Biochemist: Which surface does this antibody Fv cover? Its target is the HTH HARE-type domain of the probable DNA-directed RNA polymerase subunit delta from Lactococcus lactis subsp. cremoris.

Target: LSMIEVAHALLEQNGKEMQFSEIIRAIQDYLEKSDDEIKASISSFYTEINTDGSFIPLGNNVWALRSW

Starting Fv: VH: EVQLLESGGGLVQPGGSLRLSCAASGFTSTLDADSWVRQAPGKGLEWVSSILHLRGLIYYADSVKGRFTISRDNSKNTLYLQMNSLRAEDTAVYYCARQIFTVTSGRGGLSVWGQGTTVTVSS VL: QAVLTQPASLSASPGASASLTCTLRSGISVGSYYIYWYQQKPGSPPQYLLRYQSDSNKQQGSGVPSRFSGSKDASANAGILLISGLQSEDEADYYCMIKHNGAYVFGGGTKLTVL

Backbone model:
């Protein structure tokens, strides 16, 4: 499972927008990434969520699914 | 409150087959994962197999790959373990267990367990 | 070499503390793993206690007393379960677990005796 696939499922289950920091922590725990591993992944994931067509930023680093 | 109940254990000869069931009650989330964990008499815990509800990803312990198949029937909220080519070393109590995931508390360990069902493989 | 090694037994007095170790084999580092802990009493299924990655990333199981806590000893390459204020009901088998190469692996377990 990729971080972007998990992010999509997290938003679907949550049913409402999430802060980026909440998404990252939930991804970390779901994938069981160490603190160092998740820190090393944040920048590339931020680029990925911004370029993926399924996600839309709502301001103040709050994210939702475009399909909503 | 999630509850799990195993069934299907019994006595079987080496080379035989058996299917275990684990009926779940209560809410089931797509972010949860289900596992089979076994414990031979007087021995420790051994993870057997898991299925992540997200995309149905499946993992097996090396000791059971090719012989055991984990599956879920979502309409019945039931987890299965099909065990083929059984061996004496498969003799154990088999537990089903669930890892609960929530956005607020993350992935827990195997926090929900059934009572276990006993499989005995003997000539 | 086993992926996780736990001492087979440990004894401690009521009211004292017990420090249960879960040592990872050479070649893998405790810093990279979520360490899960379980308690099992005779005739019962295991019960989830807690998991530990770091002081900022840990989870206590539902209803598990705060006298149970997790940590890591990097120099020993080990996860640690600390049980303070030992009570007679803490006498049980304790297992650690990690996810390694996509598979969950349990340690061999430690029988804790409270005398």
């Amino acid at each position: 499972l990729s971080m972007i696939e998990v992010a999509h499922a997290l938003l679907e289950q949550n049913g409402k927008e999430m802060q980026f920091s909440e998404i990252i922590r939930a991804i970390q725990d779901y994938l069981e990434k160490s603190d160092d591993e998740i820190k090393a992944s944040i920048s590339s994931f931020y680029t990925e969520i911004n370029t993926d067509g399924s996600f839309i930023p709502l301001g103040n680093n709050v994210w939702a699914l475009r399909s909503w | 409150e999630v509850q799990l109940l195993e069934s299907g254990g019994g006595l079987v000869q080496p080379g035989g087959s058996l299917r275990l069931s684990c009926a779940a009650s209560g809410f089931t989330s797509t972010l949860d994962a289900d596992s089979w964990v076994r414990q031979a008499p007087g021995k420790g815990l051994e993870w057997v197999s898991s299925i992540l509800h997200l995309r149905g990803l499946i993992y097996y312990a090396d000791s059971v790959k090719g012989r055991f198949t984990i599956s879920r029937d979502n309409s019945k909220n039931t987890l299965y373990l099909q065990m083929n080519s059984l061996r004496a070393e498969d003799t154990a109590v088999y537990y089903c267990a669930r890892q609960i995931f929530t956005v607020t508390s993350g992935r827990g360990g195997l926090s929900v367990w059934g009572q276990g069902t006993t499989v005995t493989v003997s000539s | 070499q086993a992926v996780l090694t736990q001492p087979a037994s440990l004894s401690a007095s009521p009211g004292a503390s017990a420090s249960l170790t879960c040592t990872l084999r050479s070649g893998i580092s405790v810093g990279s793993y979520y360490i899960y802990w379980y308690q099992q009493k005779p005739g019962s299924p295991p019960q989830y206690l807690l998991r530990y990655q770091s002081d900022s990333n840990k989870q206590q199981g539902s209803g598990v007393p705060s006298r149970f806590s997790g940590s890591k000893d990097a120099s020993a390459n080990a996860g640690i379960l600390l049980i303070s204020g030992l009570q007679s009901e803490d006498e049980a088998d304790y297992y650690c677990m990690i996810k390694h190469n996509g598979a969950y692996v349990f340690g061999g377990g430690t029988k804790l005796t409270v005398l």

Structural biologist: A mostly helical face. The heavy chain covers a hydrophobic patch around target L1, A9, L10 and Y30, while the light chain meets acidic D29, E32 and D35. All structures and binding effects here come from computation, not measurement. Numbering is sequential along each chain, and residues not marked heavy or light are the target's. Each variant is compared with the reference, the best design so far.

Biochemist: What does heavy L54I+R55W with light R51Y+S54N do?

Structural biologist: Predicted affinity is about unchanged. Salt bridges to target E5 and D29 disappear, but heavy W55 covers L1, V6, A9 and Y30 as heavy I54 withdraws, perhaps compensating.

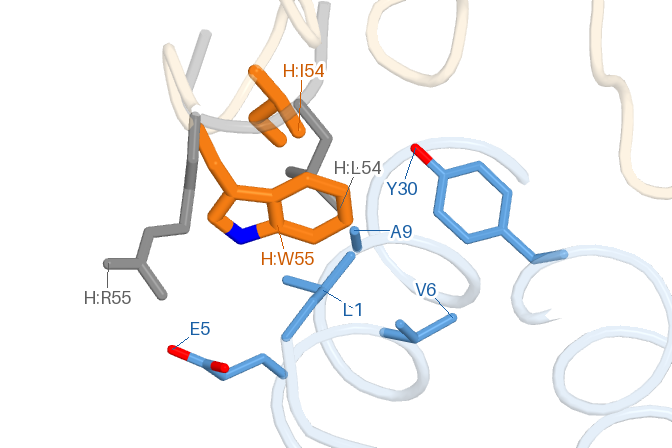
Heavy R55W+L54I, old side chains gray and new orange, with target L1, E5, V6, A9 and Y30 in blue. Here and below, any dashes link polar atoms that lie close in one sampled model; the description keeps to bonds found in a majority of the models.

Biochemist: And heavy F101Y with light Y34K+R51H+Q53R?

Structural biologist: That variant is predicted to bind slightly more weakly. The pose shifts, and all three light positions lose their contacts. Heavy Y101 hydrogen-bonds to target D29 but leaves L10 and A26.

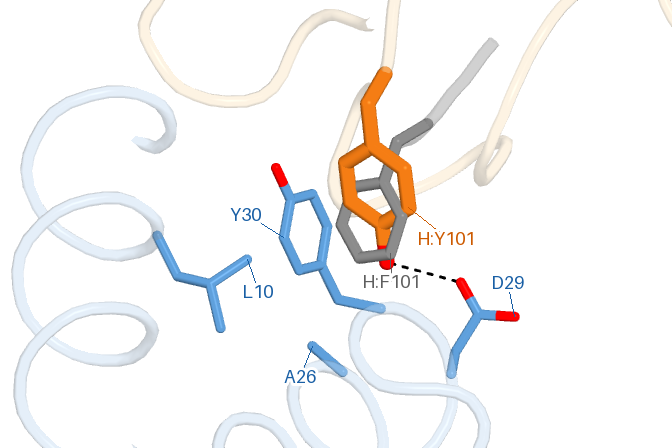
Heavy F101Y with target L10, A26, D29 and Y30.

Biochemist: Light S54H alone?

Structural biologist: Predicted binding stays level. Histidine hydrogen-bonds to target D35 just as serine does.

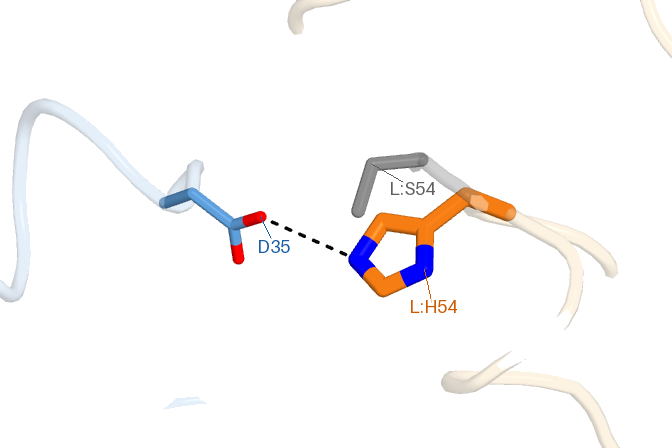
Light S54H with target D35.

Biochemist: What about heavy G108H?

Structural biologist: Predicted affinity increases, making this the reference. Neither residue steadily touches the target, though heavy L31 gains packing against A9 and heavy F101 a backbone hydrogen bond to Q13. Replacing flexible glycine may steady CDR-H3.

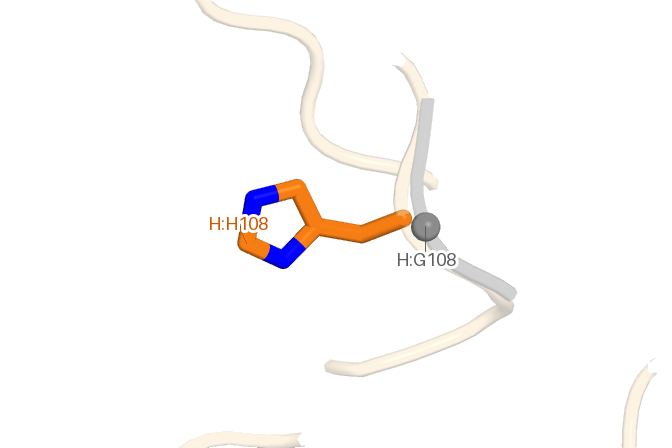
Heavy G108H, with no target residue close enough to draw.

Biochemist: Heavy L31F+L54M+L57M with light R51A?

Structural biologist: These mutations are predicted to weaken binding. The heavy replacements keep the leucines' partners, but light A51 cannot form the salt bridge to target D29, and CDR-H3 loses contacts with L10, Q13 and M18. No single cause is isolated.

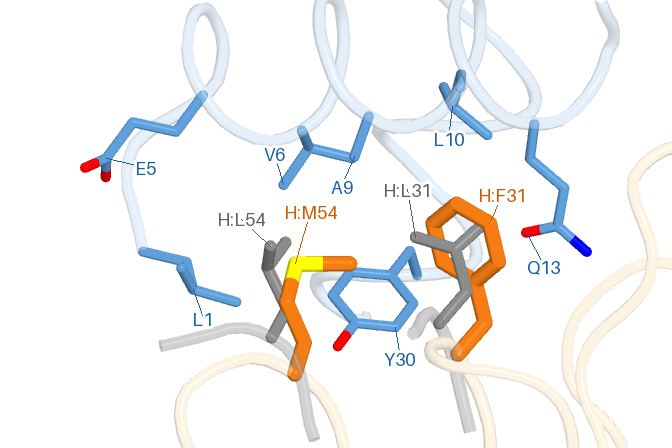
Heavy L31F+L54M with target L1, A9, L10, Q13 and Y30.

Biochemist: Heavy T102L with light S32Y+S54N+K99Y?

Structural biologist: Predicted affinity decreases slightly. Light Y32 gains packing against target S34, but target E32 loses its salt bridge to light K99 and its hydrogen bond to light Y104, which may outweigh that gain.

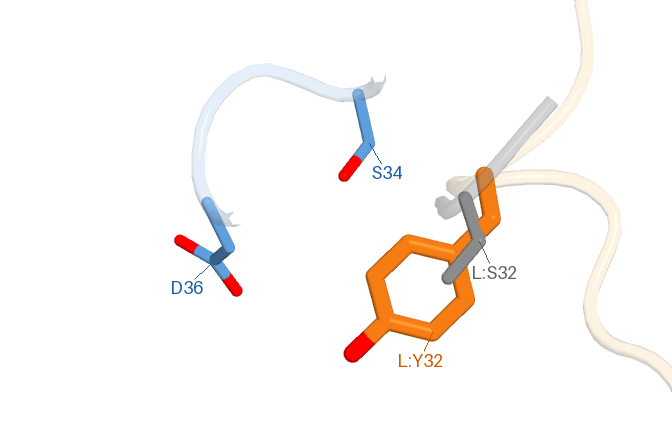
Light S32Y with target S34 and D36.

Biochemist: How does heavy R55K+F101Y+T102I+R107Y fare?

Structural biologist: It is predicted to bind more weakly. Heavy K55 preserves the salt bridge to target E5. Heavy Y107 still lies against D29 and Y30, but lacks arginine's hydrogen bonds to their backbone and its charge pairing with E32. Heavy Y101 brings a hydroxyl into the hydrophobic patch, another possible cost.

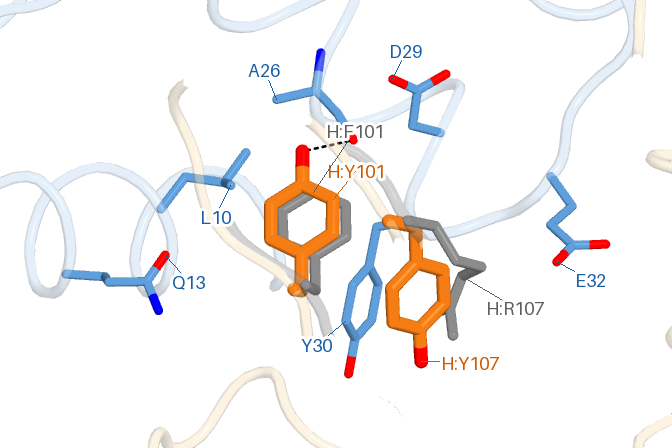
Heavy F101Y+R107Y with target L10, Q13, A26, D29, Y30 and E32.

Biochemist: Light N57S by itself?

Structural biologist: Predicted affinity hardly moves. The position exchanges packing against target R25 for a hydrogen bond to D29, apparently an even trade.

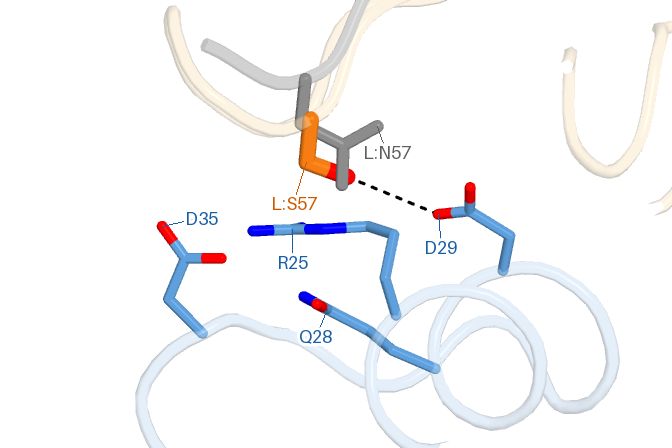
Light N57S with target R25, Q28, D29 and D35.

Biochemist: And heavy I100V+T102I with light N57S+K99R?

Structural biologist: This variant is predicted to bind slightly more tightly and becomes the reference. Light R99 keeps the salt bridge to target E32, and light S57 again bonds to D29. The two heavy positions make little or no contact, yet neighboring heavy V103 gains packing against Q13, so their effect may be indirect.

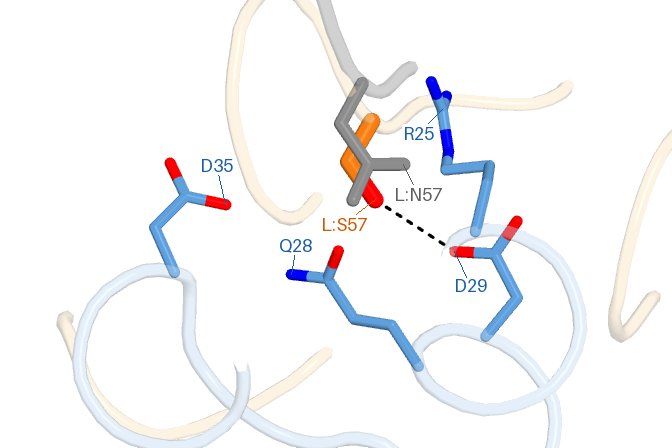
Light N57S beside target R25, Q28, D29 and D35.

Biochemist: Heavy T30I+V103I+H108R with light Y34F?

Structural biologist: No real change in binding is predicted. Heavy R108 reaches target D29, Y30 and E32, but heavy R107 loses its bond to the Y30 backbone, and light F34 lacks the hydroxyl that bonds to D29. Gains and losses may cancel.

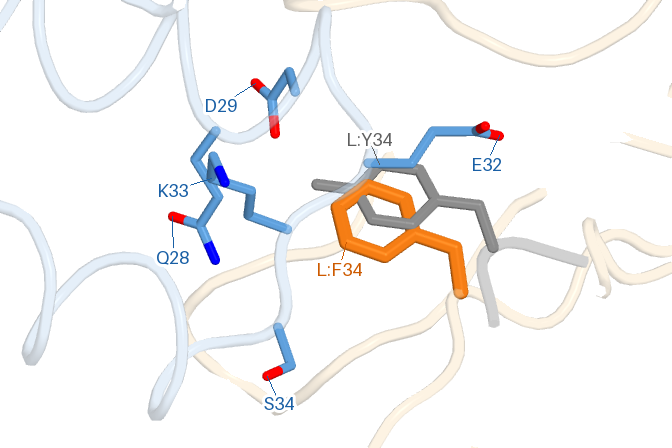
Light Y34F with target Q28, D29, E32 and K33.

Biochemist: Heavy L31H+L54Y+I102S with light R99H?

Structural biologist: Predicted affinity decreases sharply. The antibody cannot be placed reliably, so its new contacts are unknown. Plausibly, more polar rings suit the hydrophobic patch less than the two leucines do, and mostly neutral histidine replaces arginine poorly beside target E32.

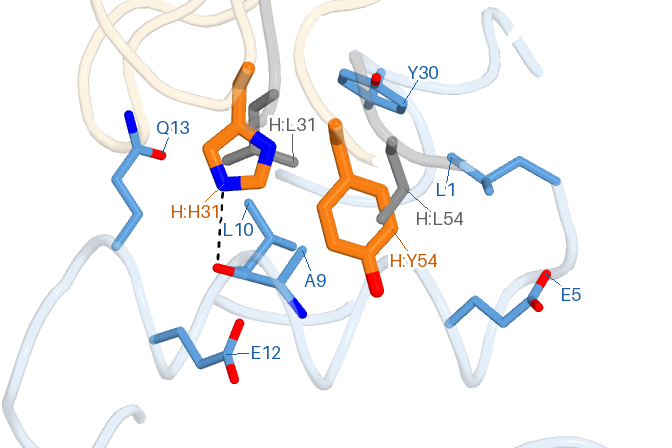
Heavy L31H+L54Y with target L1, A9, L10, Q13 and Y30.

Biochemist: Heavy S105R+R107V with light Q53H+G102D?

Structural biologist: Together they are predicted to strengthen binding, giving a new reference. Heavy V107 rests against target D29, giving up arginine's contacts with Y30 and E32. Light H53 only grazes Q28 and D35, and the other two make no lasting contact. Heavy V103 gains N14, while light R99 loses its salt bridge. These contacts do not readily explain the gain.

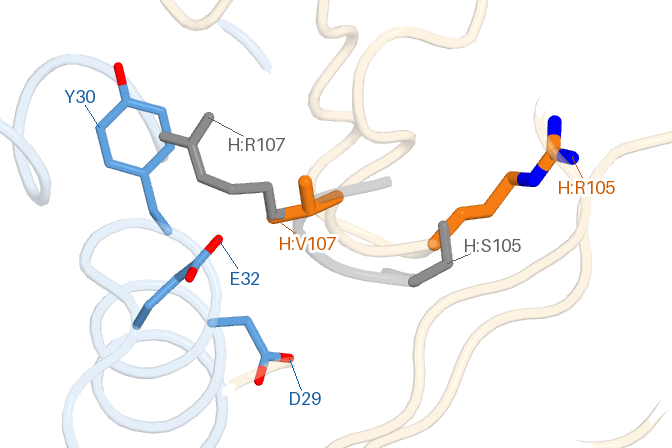
Heavy R107V+S105R with target D29, Y30 and E32.

Biochemist: What does heavy F101V do?

Structural biologist: It leaves predicted affinity about the same. Valine loses target L10, A26 and D29 but keeps the Y30 packing and the backbone bond to Q13, so the ring seems dispensable.

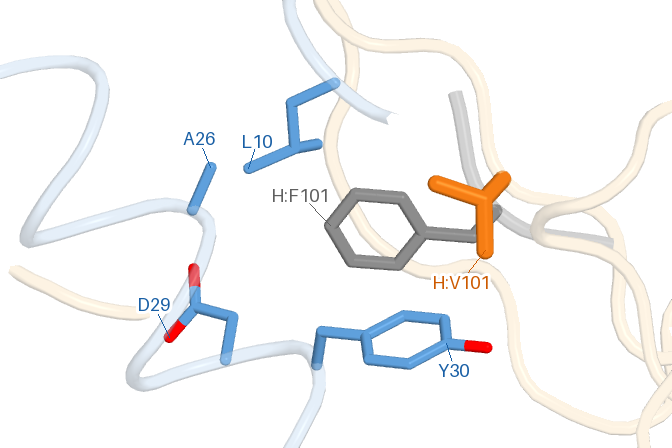
Heavy F101V with target L10, A26, D29 and Y30.

Biochemist: And heavy F101Y alone?

Structural biologist: It is predicted to weaken binding slightly. Tyrosine keeps target L10 and Y30 but loses A26 and D29. Since valine loses those too without penalty, the likelier cost is accommodating the hydroxyl; light Y34 also loses its bond to D29.

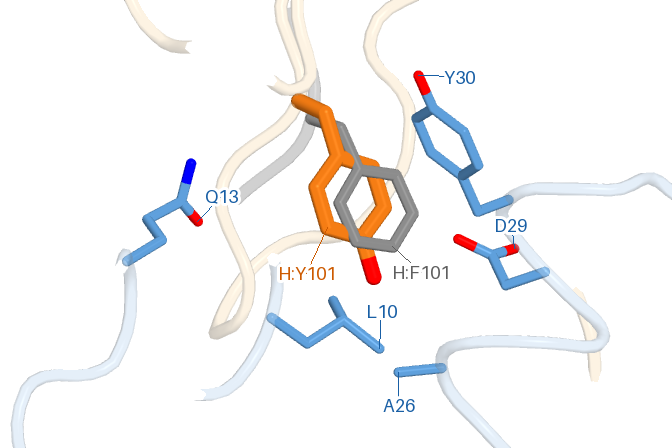
Heavy F101Y with target L10, Q13, A26, D29 and Y30.

Biochemist: Heavy I102T+V107P with light H53Q+S57N?

Structural biologist: Predicted binding is essentially unchanged. Heavy P107 touches target D29 as valine does, light N57 keeps the hydrogen bond to D29, and the other two positions remain peripheral.

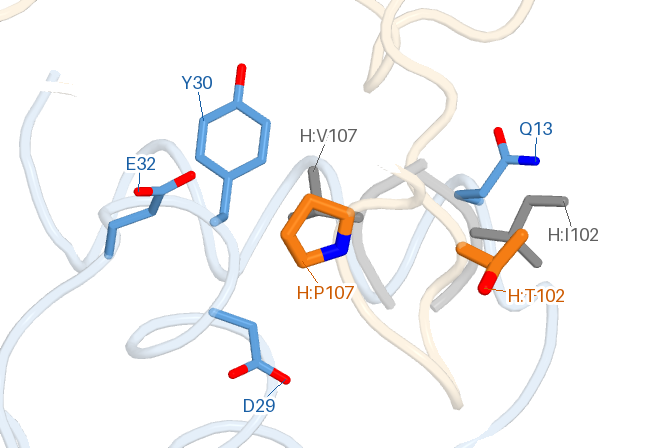
Heavy V107P+I102T with target Q13, D29, Y30 and E32.

Biochemist: Heavy T30S+L54I+V103I with light Y34F?

Structural biologist: This variant is predicted to bind more weakly. Heavy I54 trades target V6 and A9 for Y30. Heavy I103 loses L10, M18 and the backbone bond to Q13, and light F34 cannot hydrogen-bond to Q28 or D29. Each of these three also appears in a neutral variant, so context seems to matter.

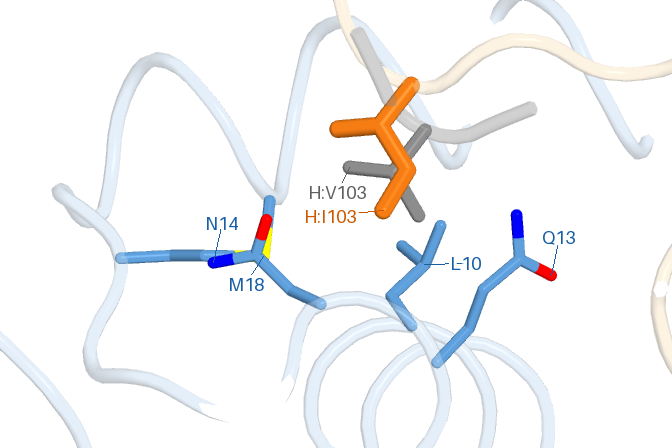
Heavy V103I with target L10, Q13, N14 and M18.

Biochemist: Heavy L57P+V100I with light Y34F+H53Q?

Structural biologist: Predicted affinity decreases greatly. Heavy P57 loses leucine's contact with target L1, and light F34 again forfeits its hydrogen bonds. Proline may distort CDR-H2, since the other light Y34F variants suffer less, but its effect is not isolated.

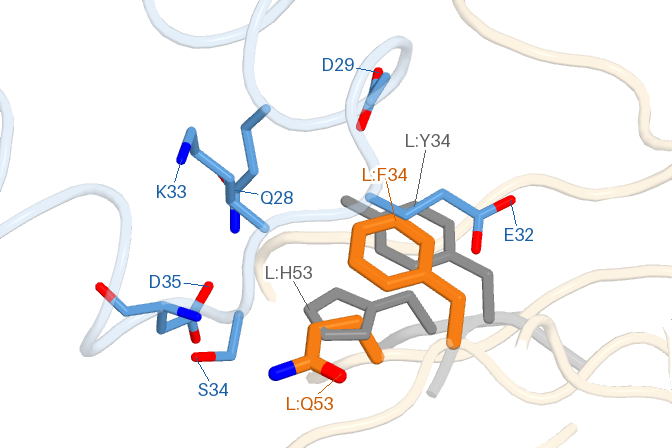
Light Y34F+H53Q with target Q28, D29, E32, K33, S34 and D35.

Biochemist: Which design is best overall?

Structural biologist: The one carrying heavy I100V+T102I+S105R+R107V+G108H and light Q53H+N57S+K99R+G102D. It is predicted to bind far more tightly than the start, with a confidently modelled interface.

Final Fv: VH: EVQLLESGGGLVQPGGSLRLSCAASGFTSTLDADSWVRQAPGKGLEWVSSILHLRGLIYYADSVKGRFTISRDNSKNTLYLQMNSLRAEDTAVYYCARQVFIVTRGVHGLSVWGQGTTVTVSS VL: QAVLTQPASLSASPGASASLTCTLRSGISVGSYYIYWYQQKPGSPPQYLLRYHSDSSKQQGSGVPSRFSGSKDASANAGILLISGLQSEDEADYYCMIRHNDAYVFGGGTKLTVL

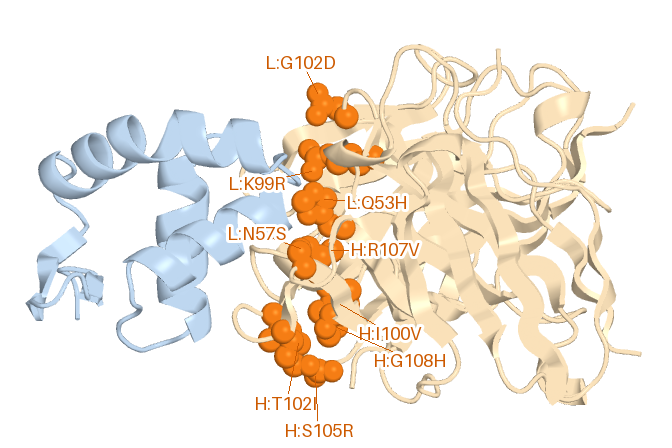
The final complex, target pale blue and binder pale orange, with side chains that differ from the start as orange spheres.

Biochemist: So what does this target want from a binder?

Structural biologist: The predictions favor nonpolar side chains over its hydrophobic patch: heavy L31, L54 and L57, phenylalanine or valine at heavy 101 against target Y30, and heavy V103 beside L10, Q13 and M18. Along the acidic edge, they favor hydrogen-bond donors, with light Y34 and S57 or N57 at target D29, and light Y36 plus a basic light 99 at E32. They also favor histidine over glycine at heavy 108, the only gain traced to one mutation, although it makes no steady contact.

They disfavor tyrosine at heavy 101, mildly. Less certainly, because these mutations come in groups, they argue against polar rings at heavy 31 and 54, proline at heavy 57, and removing the light Y34 hydroxyl or the charge at light 99.